# Editing an antibody against a staphylococcal PqqD family protein

The starting design was an antibody Fv that lay across the strands and helices of a PqqD family protein from Staphylococcus. All structures and effects here came from computing and comparing predicted interfaces, not from measurement.

Target: MTLKKNLFVKYRTLNESGFLIKNNQAYQIDEVGILIWENIDGINNEEDIINIVSAKFNKEKKDIESDVKEFIKELYKNKLIE

Starting design: VH: QVQLVQSGAEVKKPGSSVKVSCKASGGTFRNSLISWVRQAPGQGLEWMGWILPILDLRNYAQKFQGRVIITADESSNTAYMELNSLKSEDTAVYYCAKIYFGSPGNDENPNANFFDIWGQGTMVTVSS VL: DIVLTQTPLSLPVSLGDQASISCRSSQSLVSPSGNTNLHWYLQKPGQSPKLLIYKVSNRFSGVPDRFSGSGSGTDFTLKISRVEAEDLGVYFCSQMRFGHPYTFGAGTKLELK

Here is the predicted structure of the unmutated complex.
């Protein structure tokens, strides 16, 4: 099951933070959230994202996978991804 | 160097609304995250939401979604927090606070996100 | 919501004592990048909170070196090596993990015996 951005979400950066914007409600994201967001492309699935994060920050999957899953769950909850 | 000065204390009846102001001086306002945090008497701190005026963005804590409206007026460097449908449990000191985000100091601690400047607080008392 | 549990809730001391305050989080505060936005504030009587320590262990500008922070994961500690009268008040830990509502511990009152 691949992950896809909601077409109406805007993405802006300021001072090394990302902001995901829907209906003037904004969600601040850090460097991990930025990496995840930039790799949600309609091709990658959740496991692909976990692998990308693990490789980028040189961390074992078991140490970071729950954080990535929780972040993706919050993106769904807030309708930021489809 | 930035200072946050809030409006004066308020006494309100249940069911009414309150609007607290927070004026920034001595620094930049429009690119700051201005947040609202409250503290009931003898209690801890509770985050309510923030506004980022330059992007016209806001985020509300879920508990206050639908009751709180946070706005900003860039021409007066003032943020506002309006809380509707007041109840006695809304009696608290309401603080505005600036969230620092980015690299504090010269380069060793990127991705910091903390409250660096606080207003003096505004007591709101809700009583029948 | 991430719950922060502080112990003790009241800490009676004599001036010159060492003091140690614990903050335990209901879940890890360490991001996959290693970043941890766990902070400590002091609220003196009748005043607004003021930042002491940001990101676990970094002293904010103007904070004396008798204050130190440590910890990782879910367990964090603020230490005061020699308590002075100006240190009395309520200490709060706070977390501002990205993607979560910001939360605070209930506070620890540092007071004279």

Numbering is sequential along each chain, and antibody residues are marked VH or VL. On the target's strands, VH Trp50, Leu52, Leu57 and Phe101 surrounded Phe19, while VH Arg58 and Asn59 hydrogen-bonded to the backbone of target Ala26. VH Asn113 and VL Tyr102 both bonded to target Gln28. On the helices, VL Pro32 rested against a largely hydrophobic patch, and VL Arg97 formed a salt bridge with target Asp67.

Step 1. VH N31I/N59Q replaced two asparagines, one grazing target Leu14 and one bonded to target Ala26. What the pair did, basically, was reduce predicted binding. VH Ile31 stayed peripheral, while VH Gln59 touched Ala26 without the hydrogen bond, perhaps because it was too long.

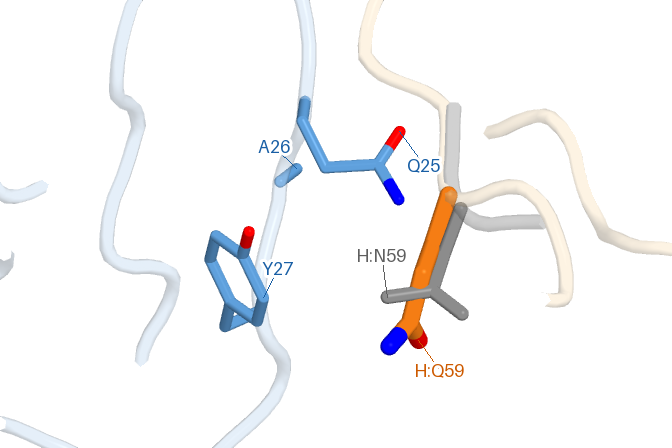
VH N59Q, with the old side chain gray, the new one orange, and target Gln25, Ala26 and Tyr27 blue. Dashes in these pictures mark polar contacts in a single prediction; only those that persist from model to model count as bonds in the text.

Step 2. VH R58S/VL S33Y changed an arginine backbone-paired with target Ala26 and a serine that bonded to target Glu31 and touched Phe57. With both edits, predicted engagement was impaired. The backbone pairing survived, but the tyrosine shifted to target Val32 and Lys59, possibly too bulky for the serine's spot.

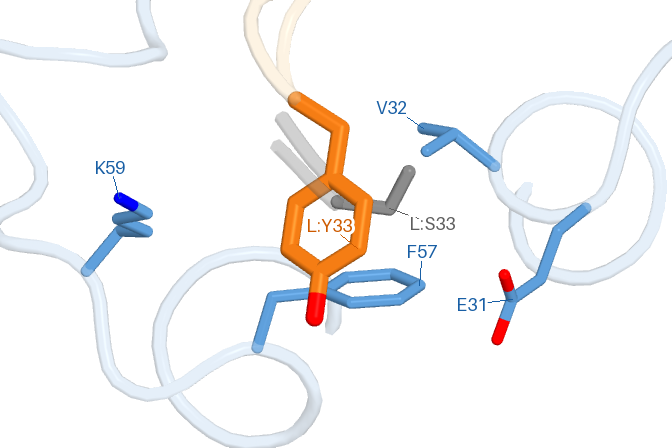
VL S33Y near target Glu31, Val32, Phe57 and Lys59.

Step 3. VH L33V shortened a leucine that brushed target Gln28. This variant was a drop, predicted to bind worse. Valine made no lasting contact, and VH Phe101 left target Asn15 and Ser17 for Gln28, suggesting that leucine had helped position that ring.

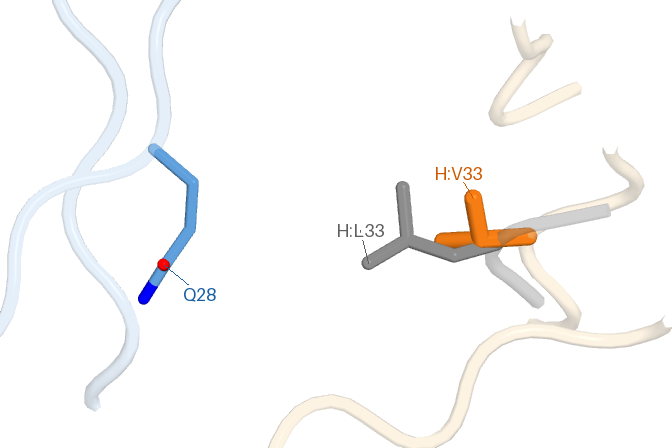
VH L33V beside target Gln28.

Step 4. VL S33T added a methyl group to the serine beside target Glu31 and Phe57. In effect, it left modelled binding as it was, and was not kept. Threonine lost the Glu31 hydrogen bond but lay against target Val32 and Phe57, which may have compensated.

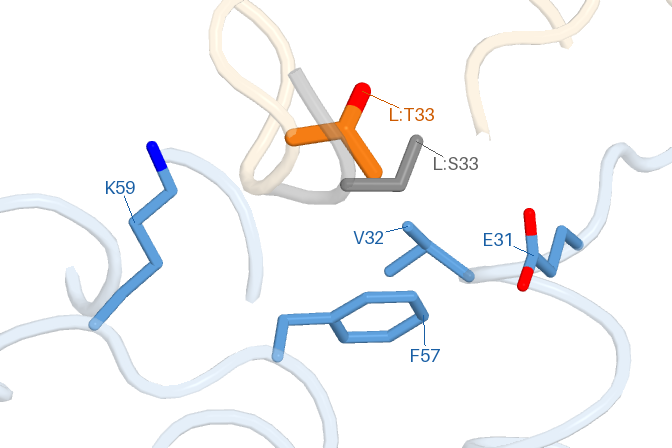
VL S33T with target Glu31, Val32, Phe57 and Lys59.

Step 5. VH N59S/F114Y altered the asparagine bonded to target Ala26 and a phenylalanine without steady target contact. Predicted engagement was enhanced, making this the running best. VH Ser59 held the Ala26 bond and added one to target Gln25, while VH Tyr114 stayed out of contact. The extra bond was a plausible reason, though the edits were not separated.

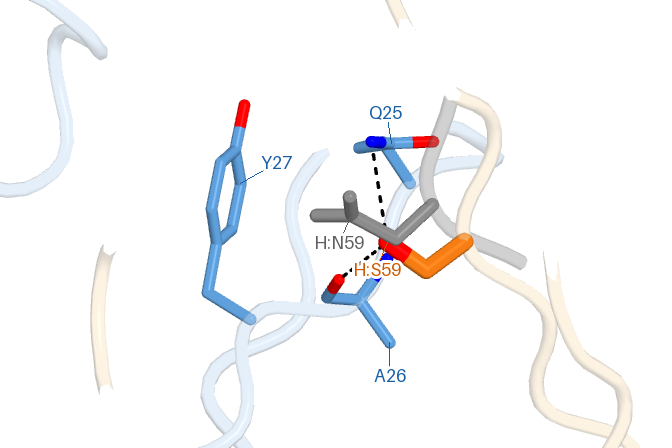
VH N59S alongside target Gln25, Ala26 and Tyr27.

Step 6. VH L55N swapped a leucine resting on target Arg12 for an amide. The variant was discarded, with weaker computed binding. Asparagine hardly reached Arg12, and the backbone hydrogen bond between VH Tyr60 and target Gln25 disappeared. Leucine probably suited the arginine's hydrocarbon stem better.

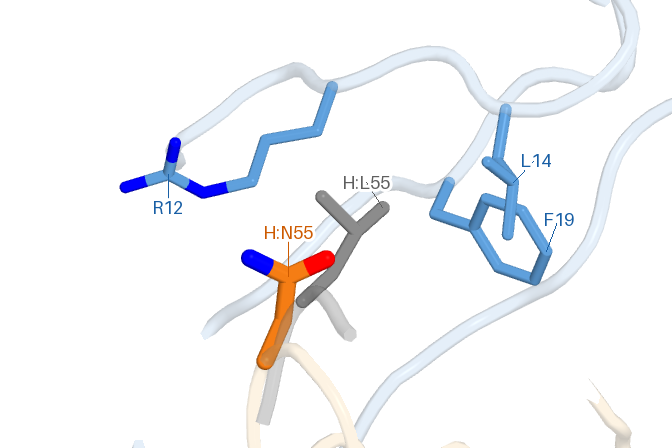
VH L55N near target Arg12, Leu14 and Phe19.

Step 7. VL G99A gave a side chain to a glycine skimming target Gln28 and Glu74. Basically, predicted binding stayed put, and so did the running best. Alanine paired backbones with Gln28 and touched target Phe71, but VH Leu55 left target Arg12, perhaps cancelling the gain.

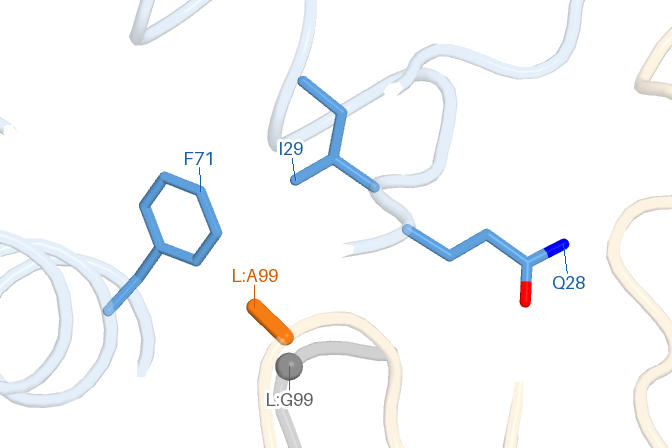
VL G99A with target Gln28, Ile29 and Phe71.

Step 8. VH S103R lengthened a residue at the fringe of target Asn15 and Glu16. Expected engagement was simply preserved, and the edit was set aside. Arginine formed a salt bridge with Glu16, while VH Leu55 lost target Arg12. Pairing charges means shedding water, which may have offset the benefit.

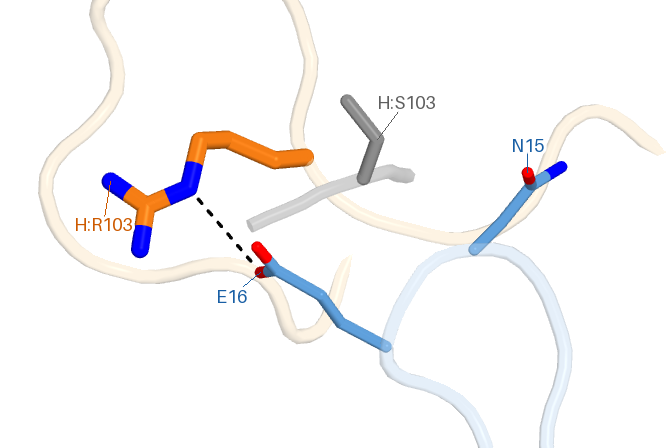
VH S103R beside target Asn15 and Glu16.

Step 9. VH S59G/G102N changed the serine bonded to target Gln25 and Ala26, and a glycine grazing target Asn15. This was a drop, modelled to bind worse. VH Gly59 made neither bond, and VH Asn102 only brushed target Ser17. The missing hydroxyl offered one explanation, though either edit could have contributed.

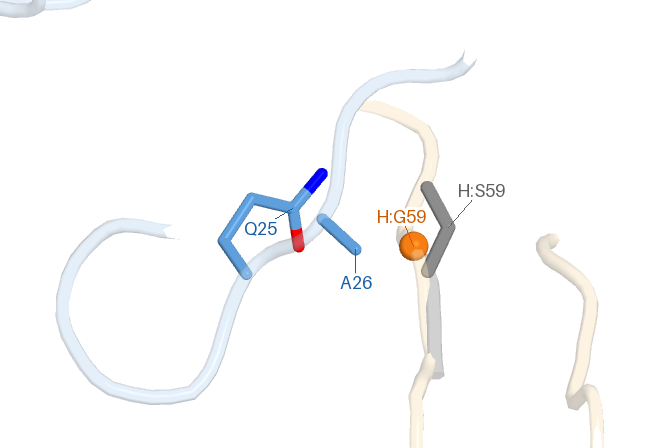
VH S59G next to target Gln25 and Ala26.

Step 10. VH L33R/VL F98W replaced the leucine near target Gln28 and a phenylalanine lying along target Gln28, Ile29 and Asp30. What they did was lower predicted binding. Arginine bonded to Gln28, VL Tyr102 lost its own bond there, and tryptophan moved onto target Phe71. The larger side chains may have disturbed the network around Gln28.

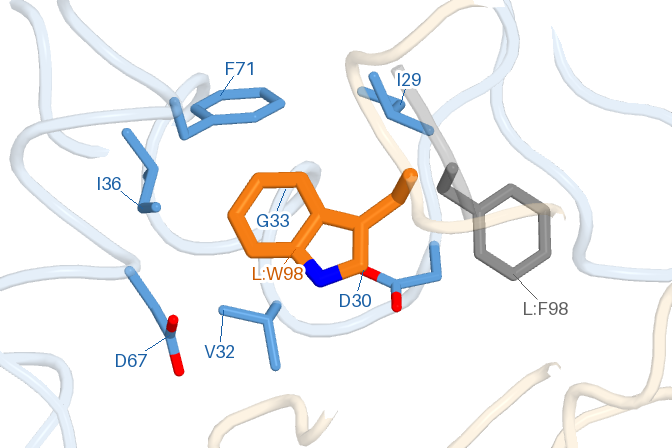
VL F98W among target residues including Ile29, Asp30 and Phe71.

Step 11. VH R58V/S59P changed both residues bonded to the backbone of target Ala26. With these, predicted engagement was severely impaired. No reliable pose emerged, so contacts could not explain it. Proline lacks both a hydroxyl and a backbone NH, and may have distorted this stretch.

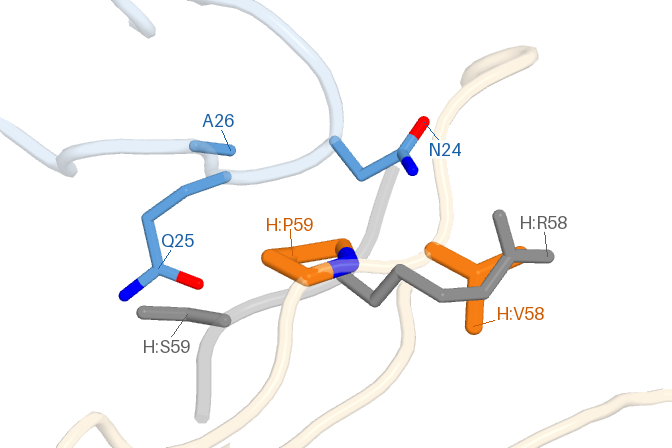
VH R58V/S59P laid onto the earlier design's pose, with target Asn24, Gln25 and Ala26.

Step 12. VH W50L/VL Y102T exchanged a tryptophan covering target Phe19 and Ala26 and a tyrosine bonded to target Gln28. The variant was a clear drop, expected to bind far worse. Its placement was too uncertain to read contacts from, but the smaller side chains presumably could not span the same gaps.

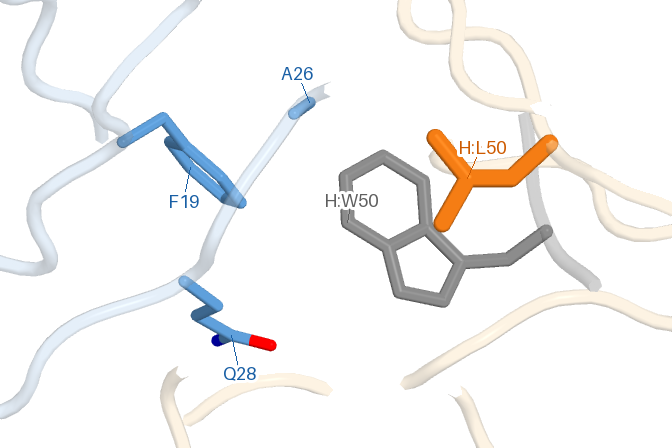
VH W50L with target Phe19, Ala26 and Gln28.

Step 13. VL V30N/G99A changed a valine grazing target Asp67 and the glycine near target Gln28 and Glu74. Together they boosted predicted binding and joined the running best. Alanine again paired backbones with Gln28, asparagine scarcely touched Asp67, and VL Arg97 lost its salt bridge. Since G99A alone had been neutral, V30N seemed to matter in this combination, though the contacts did not show why.

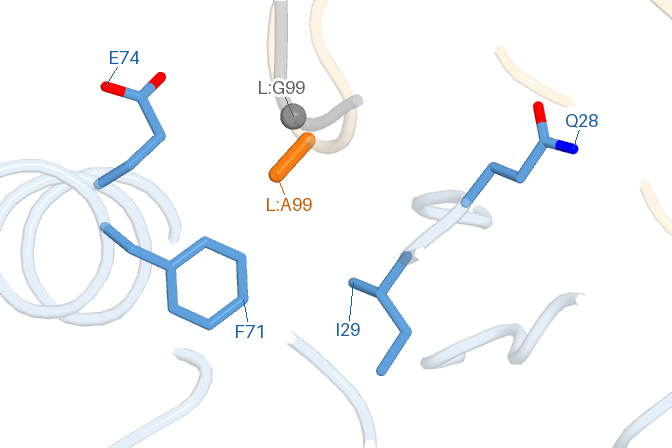
VL G99A near target Gln28, Ile29, Phe71 and Glu74.

Step 14. VH S59N/VL N30V reverted the serine bonded to target Gln25 and Ala26 and the asparagine near target Asp67. Once the binder took these on, computed engagement fell sharply. VH Asn59 bonded only to Ala26, and VL Val30 remained marginal. The result fitted a role for the Gln25 bond without isolating it.

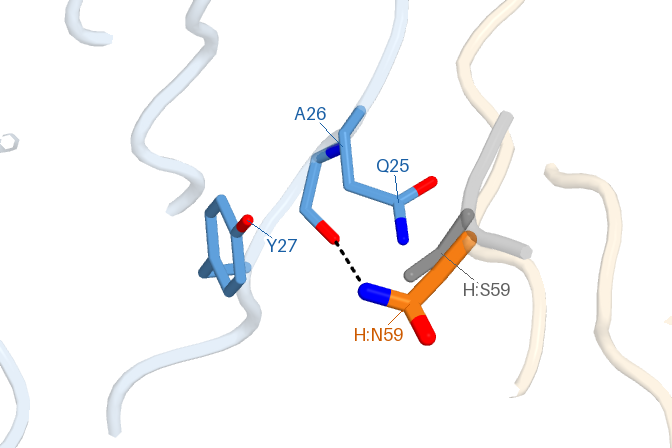
VH S59N beside target Gln25, Ala26 and Tyr27.

Step 15. VH R58E reversed the charge of the residue backbone-paired with target Ala26. The prediction was no gain, no loss, so arginine stayed. Glutamate kept the same pairing, suggesting that the main chain did the work here.

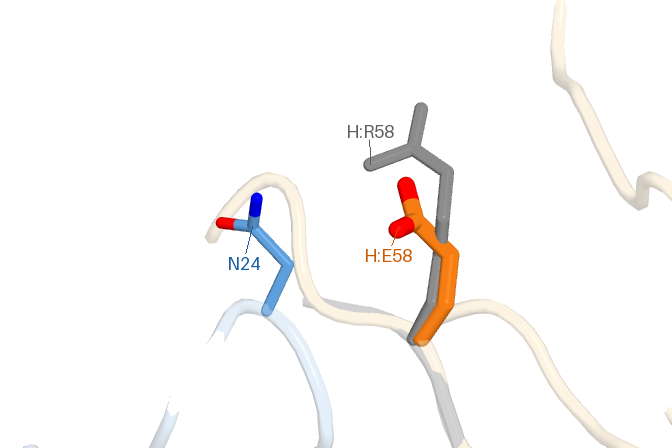
VH R58E near target Asn24.

Step 16. VL S31G/H100Y replaced a serine skimming target Asp30, Val32 and Asp67, and a histidine that bonded to target Glu70 and touched Glu74. Their net effect was to reduce modelled binding. Glycine grazed only Asp67, while tyrosine bonded to the Glu70 backbone and still touched Glu74. VH Asn113 lost its bond to target Gln28, possibly part of the cost.

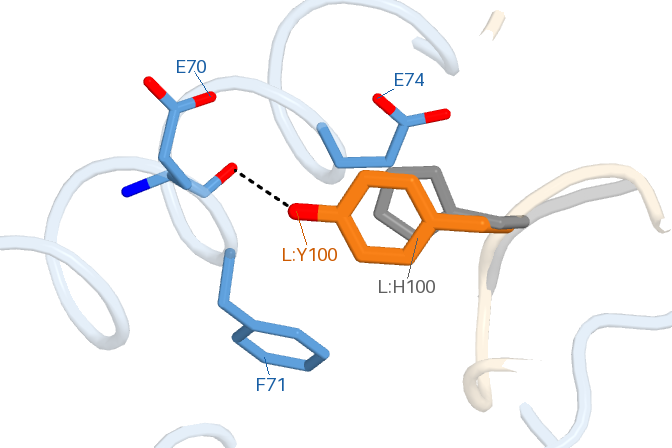
VL H100Y with target Glu70, Phe71 and Glu74.

Step 17. VL M96Y replaced a methionine that had no consistent target contact. With tyrosine, predicted engagement was enhanced, and the edit was kept. It hydrogen-bonded to the backbone of target Gln28, probably because the ring held a hydroxyl within reach. VL Arg97 also regained target Asp67 and touched Glu70, and VH Phe101 added a backbone hydrogen bond with target Ser17.

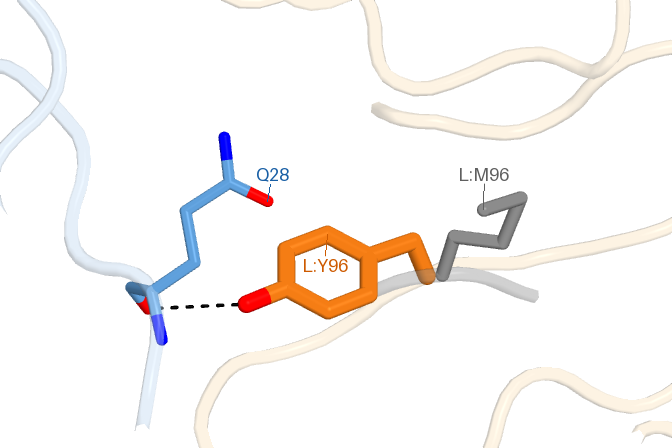
VL M96Y beside target Gln28.

The overall best came from step 17. It carried VH N59S/F114Y and VL V30N/M96Y/G99A, had a confidently modelled interface, and was predicted to bind far better than the start.

Final design: VH: QVQLVQSGAEVKKPGSSVKVSCKASGGTFRNSLISWVRQAPGQGLEWMGWILPILDLRSYAQKFQGRVIITADESSNTAYMELNSLKSEDTAVYYCAKIYFGSPGNDENPNANYFDIWGQGTMVTVSS VL: DIVLTQTPLSLPVSLGDQASISCRSSQSLNSPSGNTNLHWYLQKPGQSPKLLIYKVSNRFSGVPDRFSGSGSGTDFTLKISRVEAEDLGVYFCSQYRFAHPYTFGAGTKLELK

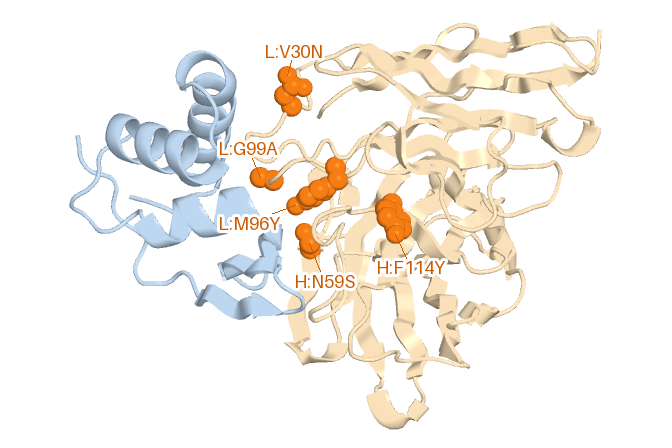
The final complex, with the target pale blue, the binder pale orange, and side chains that differ from the start as orange spheres.

On the target's strands, the predictions favor aromatic and aliphatic cover for Leu14, Phe19, Ile21 and Ala26, supplied by VH Trp50, Leu52, Leu57 and Phe101, with leucines retained at VH 33 and 55. They favor backbone pairing at VH 58, where either charge served, and a small hydroxyl at VH 59 bonding to target Gln25 and Ala26. Target Gln28 appears to want several hydrogen-bond partners: VH Asn113 and a tyrosine at VL 96 reaching its backbone.

On the helices, the predictions favor compact residues at VL 32 and 33, a positive VL Arg97 facing target Asp67 and Glu70, and VL Phe98 against target Ile29, Phe71 and Leu75, together with the VL Asn30 and Ala99 pair. They argue against glycine, proline or amides at VH 59, extra bulk at VL 33 or 98, and shrinking VH Trp50 and VL Tyr102, although each of those warnings rests on paired edits.